# Nanobody substitutions against UPF0102 protein JCM16418_3821

The target is UPF0102 protein JCM16418_3821 from Paenibacillus: MTDGTHRNDNRKQKGAAAEEAAYQYLLSQGYLLKDRNWRCRSGELDLVMEYDDWLIFIEVRSRGSNVRYGTAAESVDMRKIRQVRGTAEVYLHYKQTKNKNIRFDFIAVQFNADLTIASLEHIENAF

The starting nanobody, numbered sequentially rather than by an antibody scheme: EVQLVESGGGLVQAGGSLRLFCAASGFTIGDYNVAWLRQAPGKRREWVAMIWSDGSTIYADSVKDRFTISRDNAKNTVSLQMNSLKPEDTAIYFCAAIKPNFGGKENGEVHWGQGTQVTVSS

A model of the two together, with the target as the first chain:
Amino acid sequence: MTDGTHRNDNRKQKGAAAEEAAYQYLLSQGYLLKDRNWRCRSGELDLVMEYDDWLIFIEVRSRGSNVRYGTAAESVDMRKIRQVRGTAEVYLHYKQTKNKNIRFDFIAVQFNADLTIASLEHIENAF
Amino acid sequence: EVQLVESGGGLVQAGGSLRLFCAASGFTIGDYNVAWLRQAPGKRREWVAMIWSDGSTIYADSVKDRFTISRDNAKNTVSLQMNSLKPEDTAIYFCAAIKPNFGGKENGEVHWGQGTQVTVSS
Repeated sequence: MTDGTHRNDNRKQKGAAAEEAAYQYLLSQGYLLKDRNWRCRSGELDLVMEYDDWLIFIEVRSRGSNVRYGTAAESVDMRKIRQVRGTAEVYLHYKQTKNKNIRFDFIAVQFNADLTIASLEHIENAF
Repeated sequence: EVQLVESGGGLVQAGGSLRLFCAASGFTIGDYNVAWLRQAPGKRREWVAMIWSDGSTIYADSVKDRFTISRDNAKNTVSLQMNSLKPEDTAIYFCAAIKPNFGGKENGEVHWGQGTQVTVSS
């Protein structure tokens, strides 16, 4: 219980910290917030931001020191990609957003053991 | 009155060093996350480095290991030490101060400086 509870709390803390780090990073570049953690039955959108007349959906992930590559990781990513795209379609309908260019980005945040930020990778048009 | 002012730019030979300063007045810079960005003529604005209020720092790959961002709360400044400068580093450098939002739903306020020119000659 205790060790499992601490690991789960650290993952939630890292997830929230990664989202905040990504948000602050994007703000520093002139992006404007439209929504955070928007939910519907289809899923969740981490960050929805506006930049240069684009509406941008950003998936944020925290990473440990291990980097995973391979077919299994690609398959999981494809399932998540479809979920995020589907949720974004619901978002656009719900907000009655029309005639907007849209983009899907990925931000990965890597943390040090003390939970300070080690690195941040932003991939525009990631999916 | 709130202001954010960059200084320390200039002309320097390739391989040289410069230190830029981002000075805040009317607010306490230590309460903010601060980024450096740059814009070369005809190019898009490029993010360079960021320091969070907790002391975390990140750097663009193009400047990693050459640039160091740091904060001096006593002088109410953030600085960017730029070593091993290359002609590709030539740009107007801007700082931006972003108030931490801590999960808020409203857009965070961003204060921008006017920029300082850095020119690296070969």

All structures and binding outcomes here are computed predictions, not measurements.

## A35E/I98T

What is the expected binding outcome of A35E/I98T? Binding is likely much impaired relative to the starting design, which remains the parent sequence, the best so far and the basis for the next candidate.

In the parent, the binder's Ala35 in CDR1 grazes target Ser28, while Ile98 in CDR3 rests against target Gln24, Leu27 and Ser28. The candidate yields no reliable model of the complex. Burying a charged glutamate may be costly, but this pair cannot separate the effects of the two substitutions.

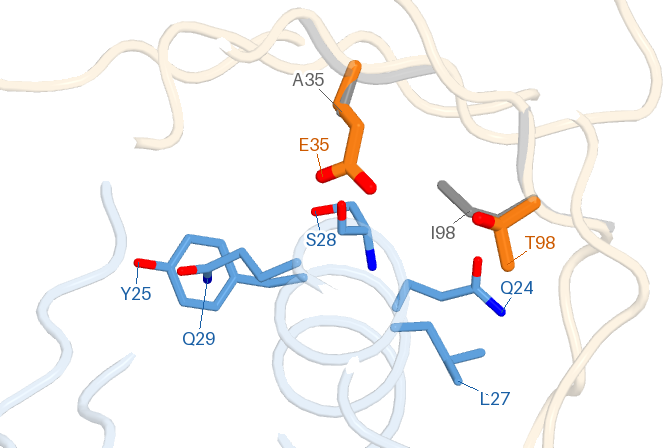
A35E/I98T laid onto the parent's pose near target Gln24, Leu27 and Ser28, with old side chains gray, new ones orange and target residues blue. The close-ups each come from a single predicted structure, whose polar contacts are dashed; the discussion ignores those that don't recur across predictions.

## N107Q

Should we expect N107Q to leave binding intact, or change it? The prediction is a change for the better, and this candidate becomes the parent sequence.

Asn107 in CDR3 lies against target Leu32 and Leu33 and hydrogen-bonds to the Leu33 backbone. Glutamine keeps that bond and the Leu32 packing. Elsewhere, the backbone of binder Asn101 gains a hydrogen bond to target Arg36, while binder Ile58 loses its packing against target Ile117. The longer amide may let the loop settle differently while staying anchored.

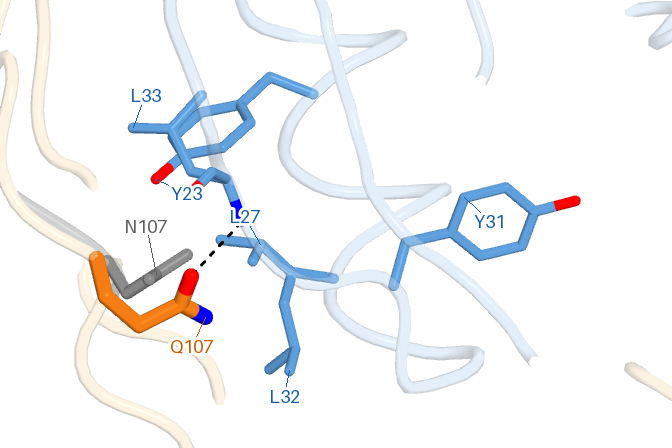
N107Q beside target Tyr23, Leu32 and Leu33.

## I58F/G103N

If I58F/G103N is introduced, what happens to binding? Predicted binding decreases sharply, so the parent stays.

Ile58 in CDR2 sits against target Ser119 and Leu120, and Gly103 in CDR3 only brushes target Glu20 and Arg36. The candidate cannot be placed with confidence. A rigid ring may fit poorly against the target strand, or the loop may need glycine's flexibility.

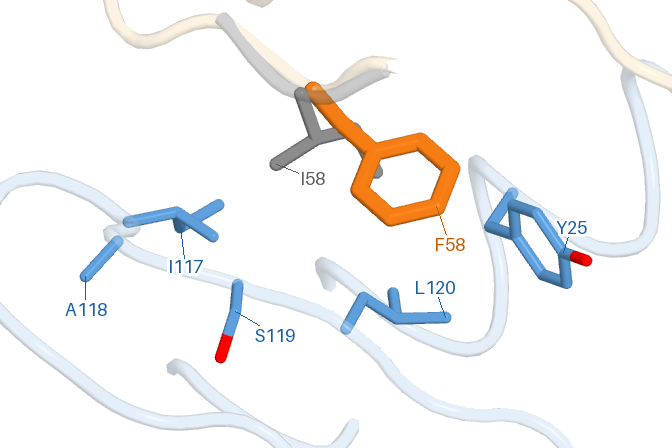
I58F laid onto the parent's pose near target Ile117, Ser119 and Leu120.

## I98T/Q107N

What is I98T/Q107N likely to do to binding? It likely diminishes it greatly, and neither substitution is kept.

The pair alters both the binder's packing against target Gln24, Leu27 and Ser28 and its anchor at target Leu32 and Leu33, and no dependable pose emerges. Because position 107 reverts, this candidate is simply the starting design with Thr98. Threonine therefore appears poorly tolerated in that background.

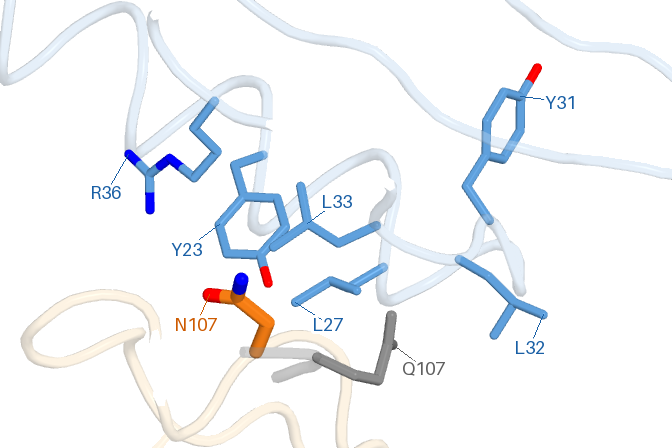
Q107N laid onto the parent's pose near target Leu32, Leu33 and Arg36.

## W52D

How is W52D expected to compare with the parent sequence? Binding is likely severely impaired, so Trp52 stays.

This CDR2 tryptophan covers target Ala21 and Ile117. With aspartate, the model finds no convincing arrangement. A small, charged side chain is probably a poor replacement for a broad ring on this nonpolar patch.

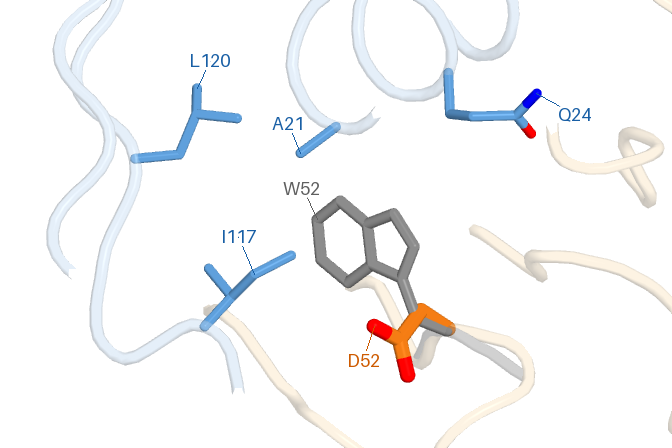
W52D laid onto the parent's pose near target Ala21, Ile117 and Leu120.

## N101H

Does N101H leave binding intact, or change it? Predicted binding stays about the same, and the parent is retained.

Asn101 in CDR3 uses its backbone to hydrogen-bond with target Glu20 and Arg36. His101 keeps the Glu20 bond, loses the Arg36 bond and leans on target Tyr23, while binder Gln107 adds packing against target Leu33. The gains and the loss may roughly cancel.

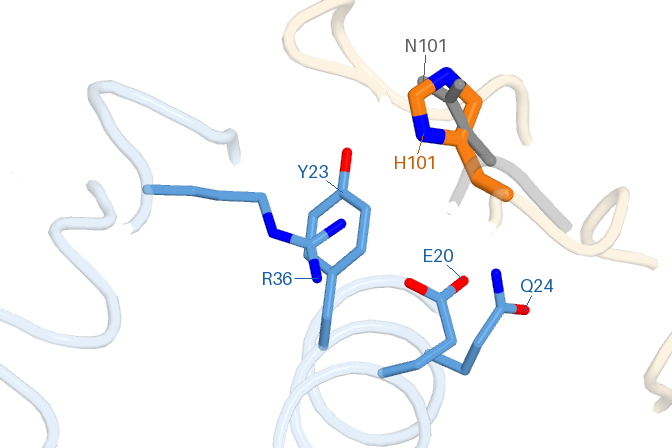
N101H beside target Glu20, Tyr23 and Arg36.

## N33D/G108A

What happens to binding with N33D/G108A? Modelled binding falls steeply, and the pair is dropped.

In the parent, Asn33 in CDR1 hydrogen-bonds to target Gln24, and the backbone of Gly108 in CDR3 bonds to target Tyr23. The candidate's contacts are too uncertain to read. Aspartate replaces a hydrogen-bond donor with a charge, and alanine restricts the backbone; either could be responsible.

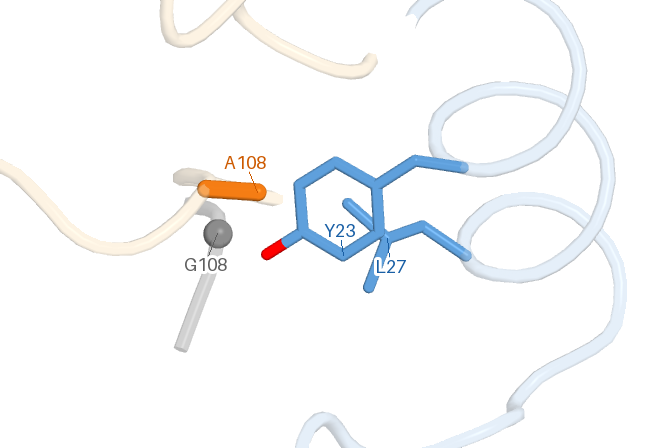
G108A laid onto the parent's pose near target Tyr23 and Leu27.

## P100E

What is the likely effect of P100E? It likely weakens binding by a wide margin, so Pro100 remains.

This CDR3 proline makes only glancing contact with target Glu20 and Gln24, so lost packing hardly explains why the candidate has no trustworthy pose. Proline may hold the loop in shape, and glutamate may be repelled by target Glu20.

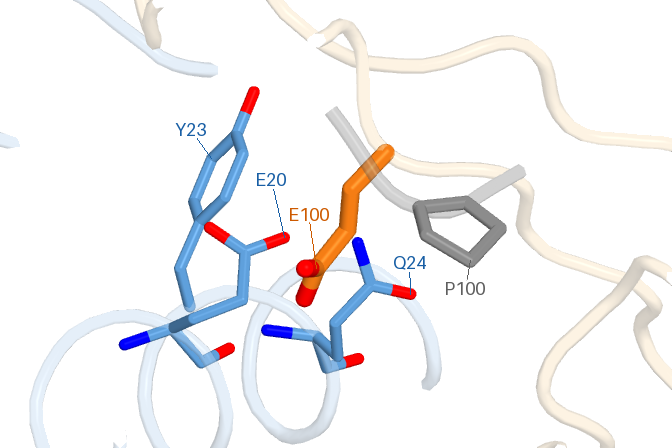
P100E laid onto the parent's pose near target Glu20, Tyr23 and Gln24.

## A35Y

What binding outcome is expected for A35Y? Binding is likely far poorer than the parent's, and alanine is kept.

Binder Ala35 only just reaches target Ser28, and the tyrosine candidate gives no credible complex. There may be little room here, an inference that also fits the earlier candidate carrying Glu35.

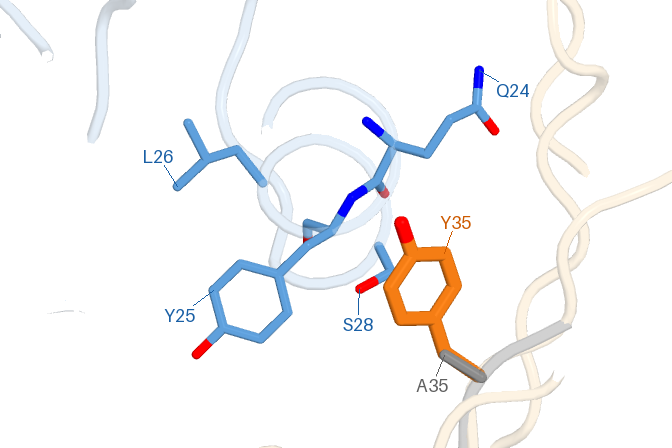
A35Y laid onto the parent's pose near target Gln24, Tyr25 and Ser28.

## I58Y/Q107R

Should I58Y/Q107R preserve binding, or change it? It is predicted to change it greatly for the worse, leaving the parent in place.

Binder Ile58 meets target Ser119 and Leu120, while binder Gln107 engages target Leu32 and the Leu33 backbone. Their replacements cannot be positioned reliably. An aromatic residue at 58 again accompanies a poor result, though arginine's length and charge could matter as much.

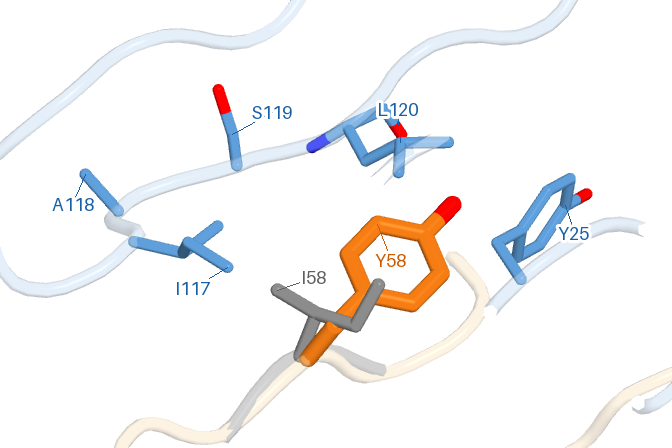
I58Y laid onto the parent's pose near target Ile117, Ser119 and Leu120.

## D54N/K105Q

If D54N/K105Q goes in, what happens to binding? Predicted binding increases, and both substitutions enter the parent sequence.

In CDR2, Asp54 skims target Thr116, and Asn54 lightly touches Leu115 as well. In CDR3, Gln105 keeps lysine's hydrogen bond to the backbone of target Arg36 and adds packing against that residue. Binder Met50 also gains contact with target Ser28, and binder Ile58 regains target Ile117. Removing a positive charge beside an arginine could help, but neither substitution can be credited alone.

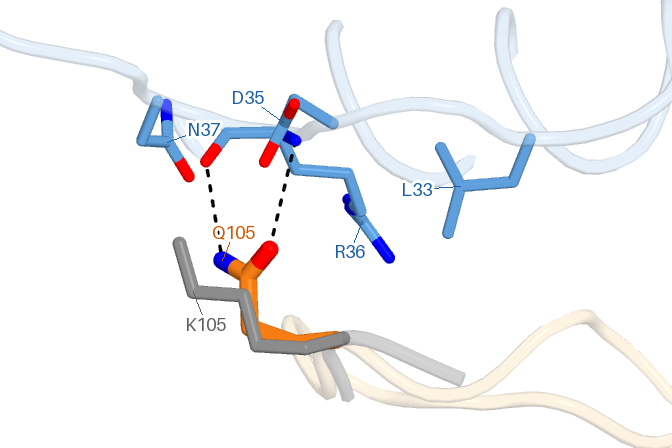
K105Q beside target Asp35, Arg36 and Asn37.

## N101W

What is N101W likely to do to binding? It likely diminishes it, so Asn101 stays.

In this parent, binder Asn101 bonds through its backbone to target Glu20 and rests on target Tyr23. Tryptophan keeps both contacts and also presses against target Arg36, but the backbone of binder Gly104 loses its hydrogen bond to Arg36. The bulky ring may disturb the loop more than its extra packing repays.

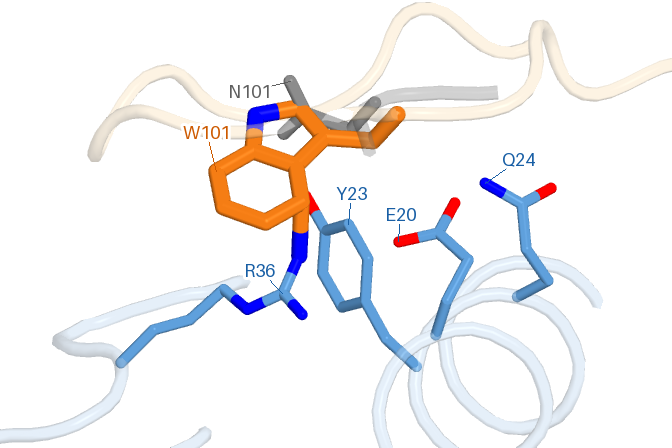
N101W beside target Glu20, Tyr23 and Arg36.

## I98T

What is the expected outcome of I98T on the current parent? Binding is likely improved, and this candidate becomes the parent sequence.

Thr98 preserves isoleucine's packing against target Leu27 and Ser28, and exchanges packing against target Gln24 for a hydrogen bond. Binder Val110 gains contact with target Leu27, and framework Trp112 with target Gln29, although the backbone of binder Glu106 loses its bond to target Tyr23.

Threonine's hydroxyl and methyl groups plausibly suit this partly polar helix face. Yet both earlier Thr98 candidates fare badly, and both lack Asn54, Gln105 and Gln107. The benefit seems to depend on that background, for reasons the contacts do not reveal.

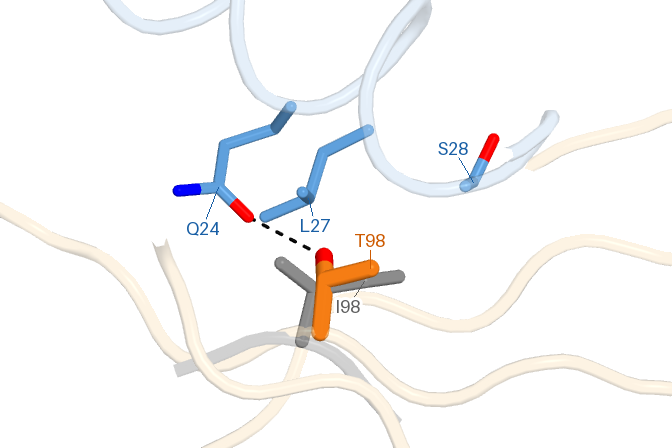
I98T beside target Gln24, Leu27 and Ser28.

## W52Y/I58Y

Will W52Y/I58Y leave binding intact, or alter it? The computed change is large and for the worse, so neither is adopted.

Binder Trp52 now spans target Ala21, Ile117 and Leu120, and binder Ile58 meets target Ile117 and Ser119. The candidate's placement is unresolved. Tyrosine may cover too little at 52, crowd the strand at 58, or both.

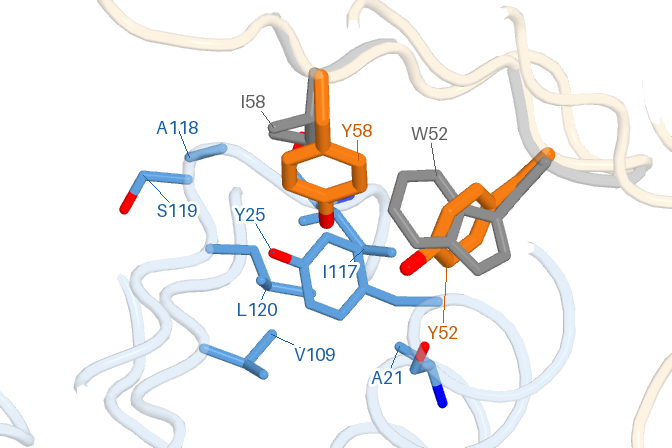
W52Y/I58Y laid onto the parent's pose near target Ala21, Ile117, Ser119 and Leu120.

## Q105K

What happens to binding on introducing Q105K? Predicted binding stays roughly level, and the parent keeps Gln105.

Lysine retains the hydrogen bond to the backbone of target Arg36 but gives up the packing, so neither that packing nor a neutral side chain seems essential here. This hints that D54N contributes to the earlier paired gain, although the background now includes Thr98.

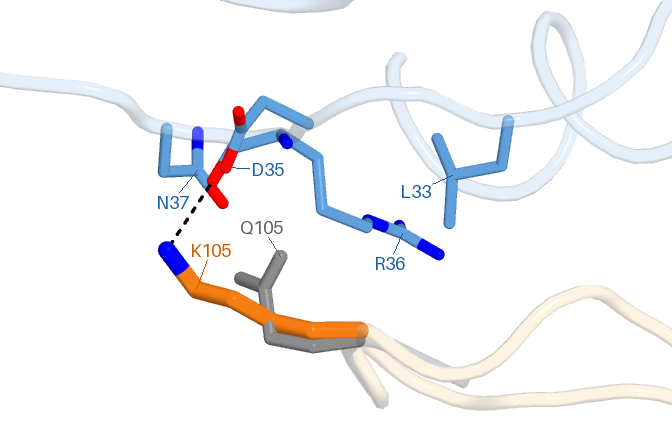
Q105K beside target Asp35, Arg36 and Asn37.

## D54N/I98T/K105Q/N107Q

The best design overall carries these four substitutions, has a confidently modelled interface and is predicted to bind far better than the start: EVQLVESGGGLVQAGGSLRLFCAASGFTIGDYNVAWLRQAPGKRREWVAMIWSNGSTIYADSVKDRFTISRDNAKNTVSLQMNSLKPEDTAIYFCAATKPNFGGQEQGEVHWGQGTQVTVSS

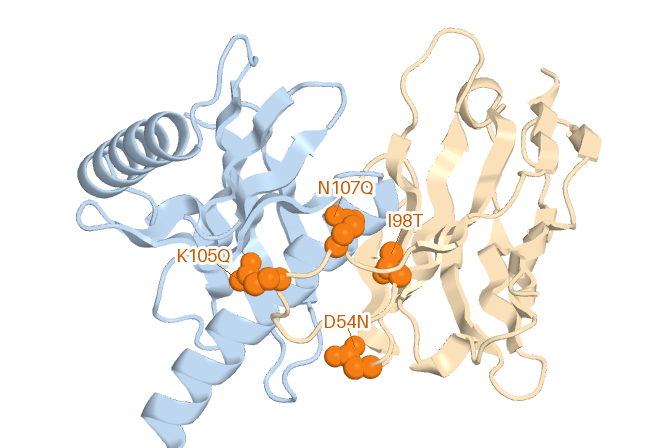
The whole final complex, with the target pale blue, the binder pale orange and the side chains changed by D54N/I98T/K105Q/N107Q as orange spheres.

The predictions favor a binder that covers the target helix from Glu20 to Gln29 with nonpolar side chains, including framework Leu37, Trp47 and Trp112 and CDR2 Met50, while offering target Gln24 small polar partners in Asn33 and Thr98. Threonine is favored only in the background containing Asn54 and Gln107. Along target Ile117 to Leu120, the preferred arrangement is a broad ring at binder position 52, a branched aliphatic chain at 58 and Ser56 bonding to the target backbone. In CDR3, glutamine at 107 and either glutamine or lysine at 105 reach the backbone of target Leu33 and Arg36, respectively.

In the binder, the predictions disfavor tyrosine at 35, acidic residues at 52 or 100, and tryptophan at 101, where histidine is tolerated. Aromatic residues at 58 and replacements for Asn33, Gly103 or Gly108 also look risky, though that evidence comes only from paired substitutions.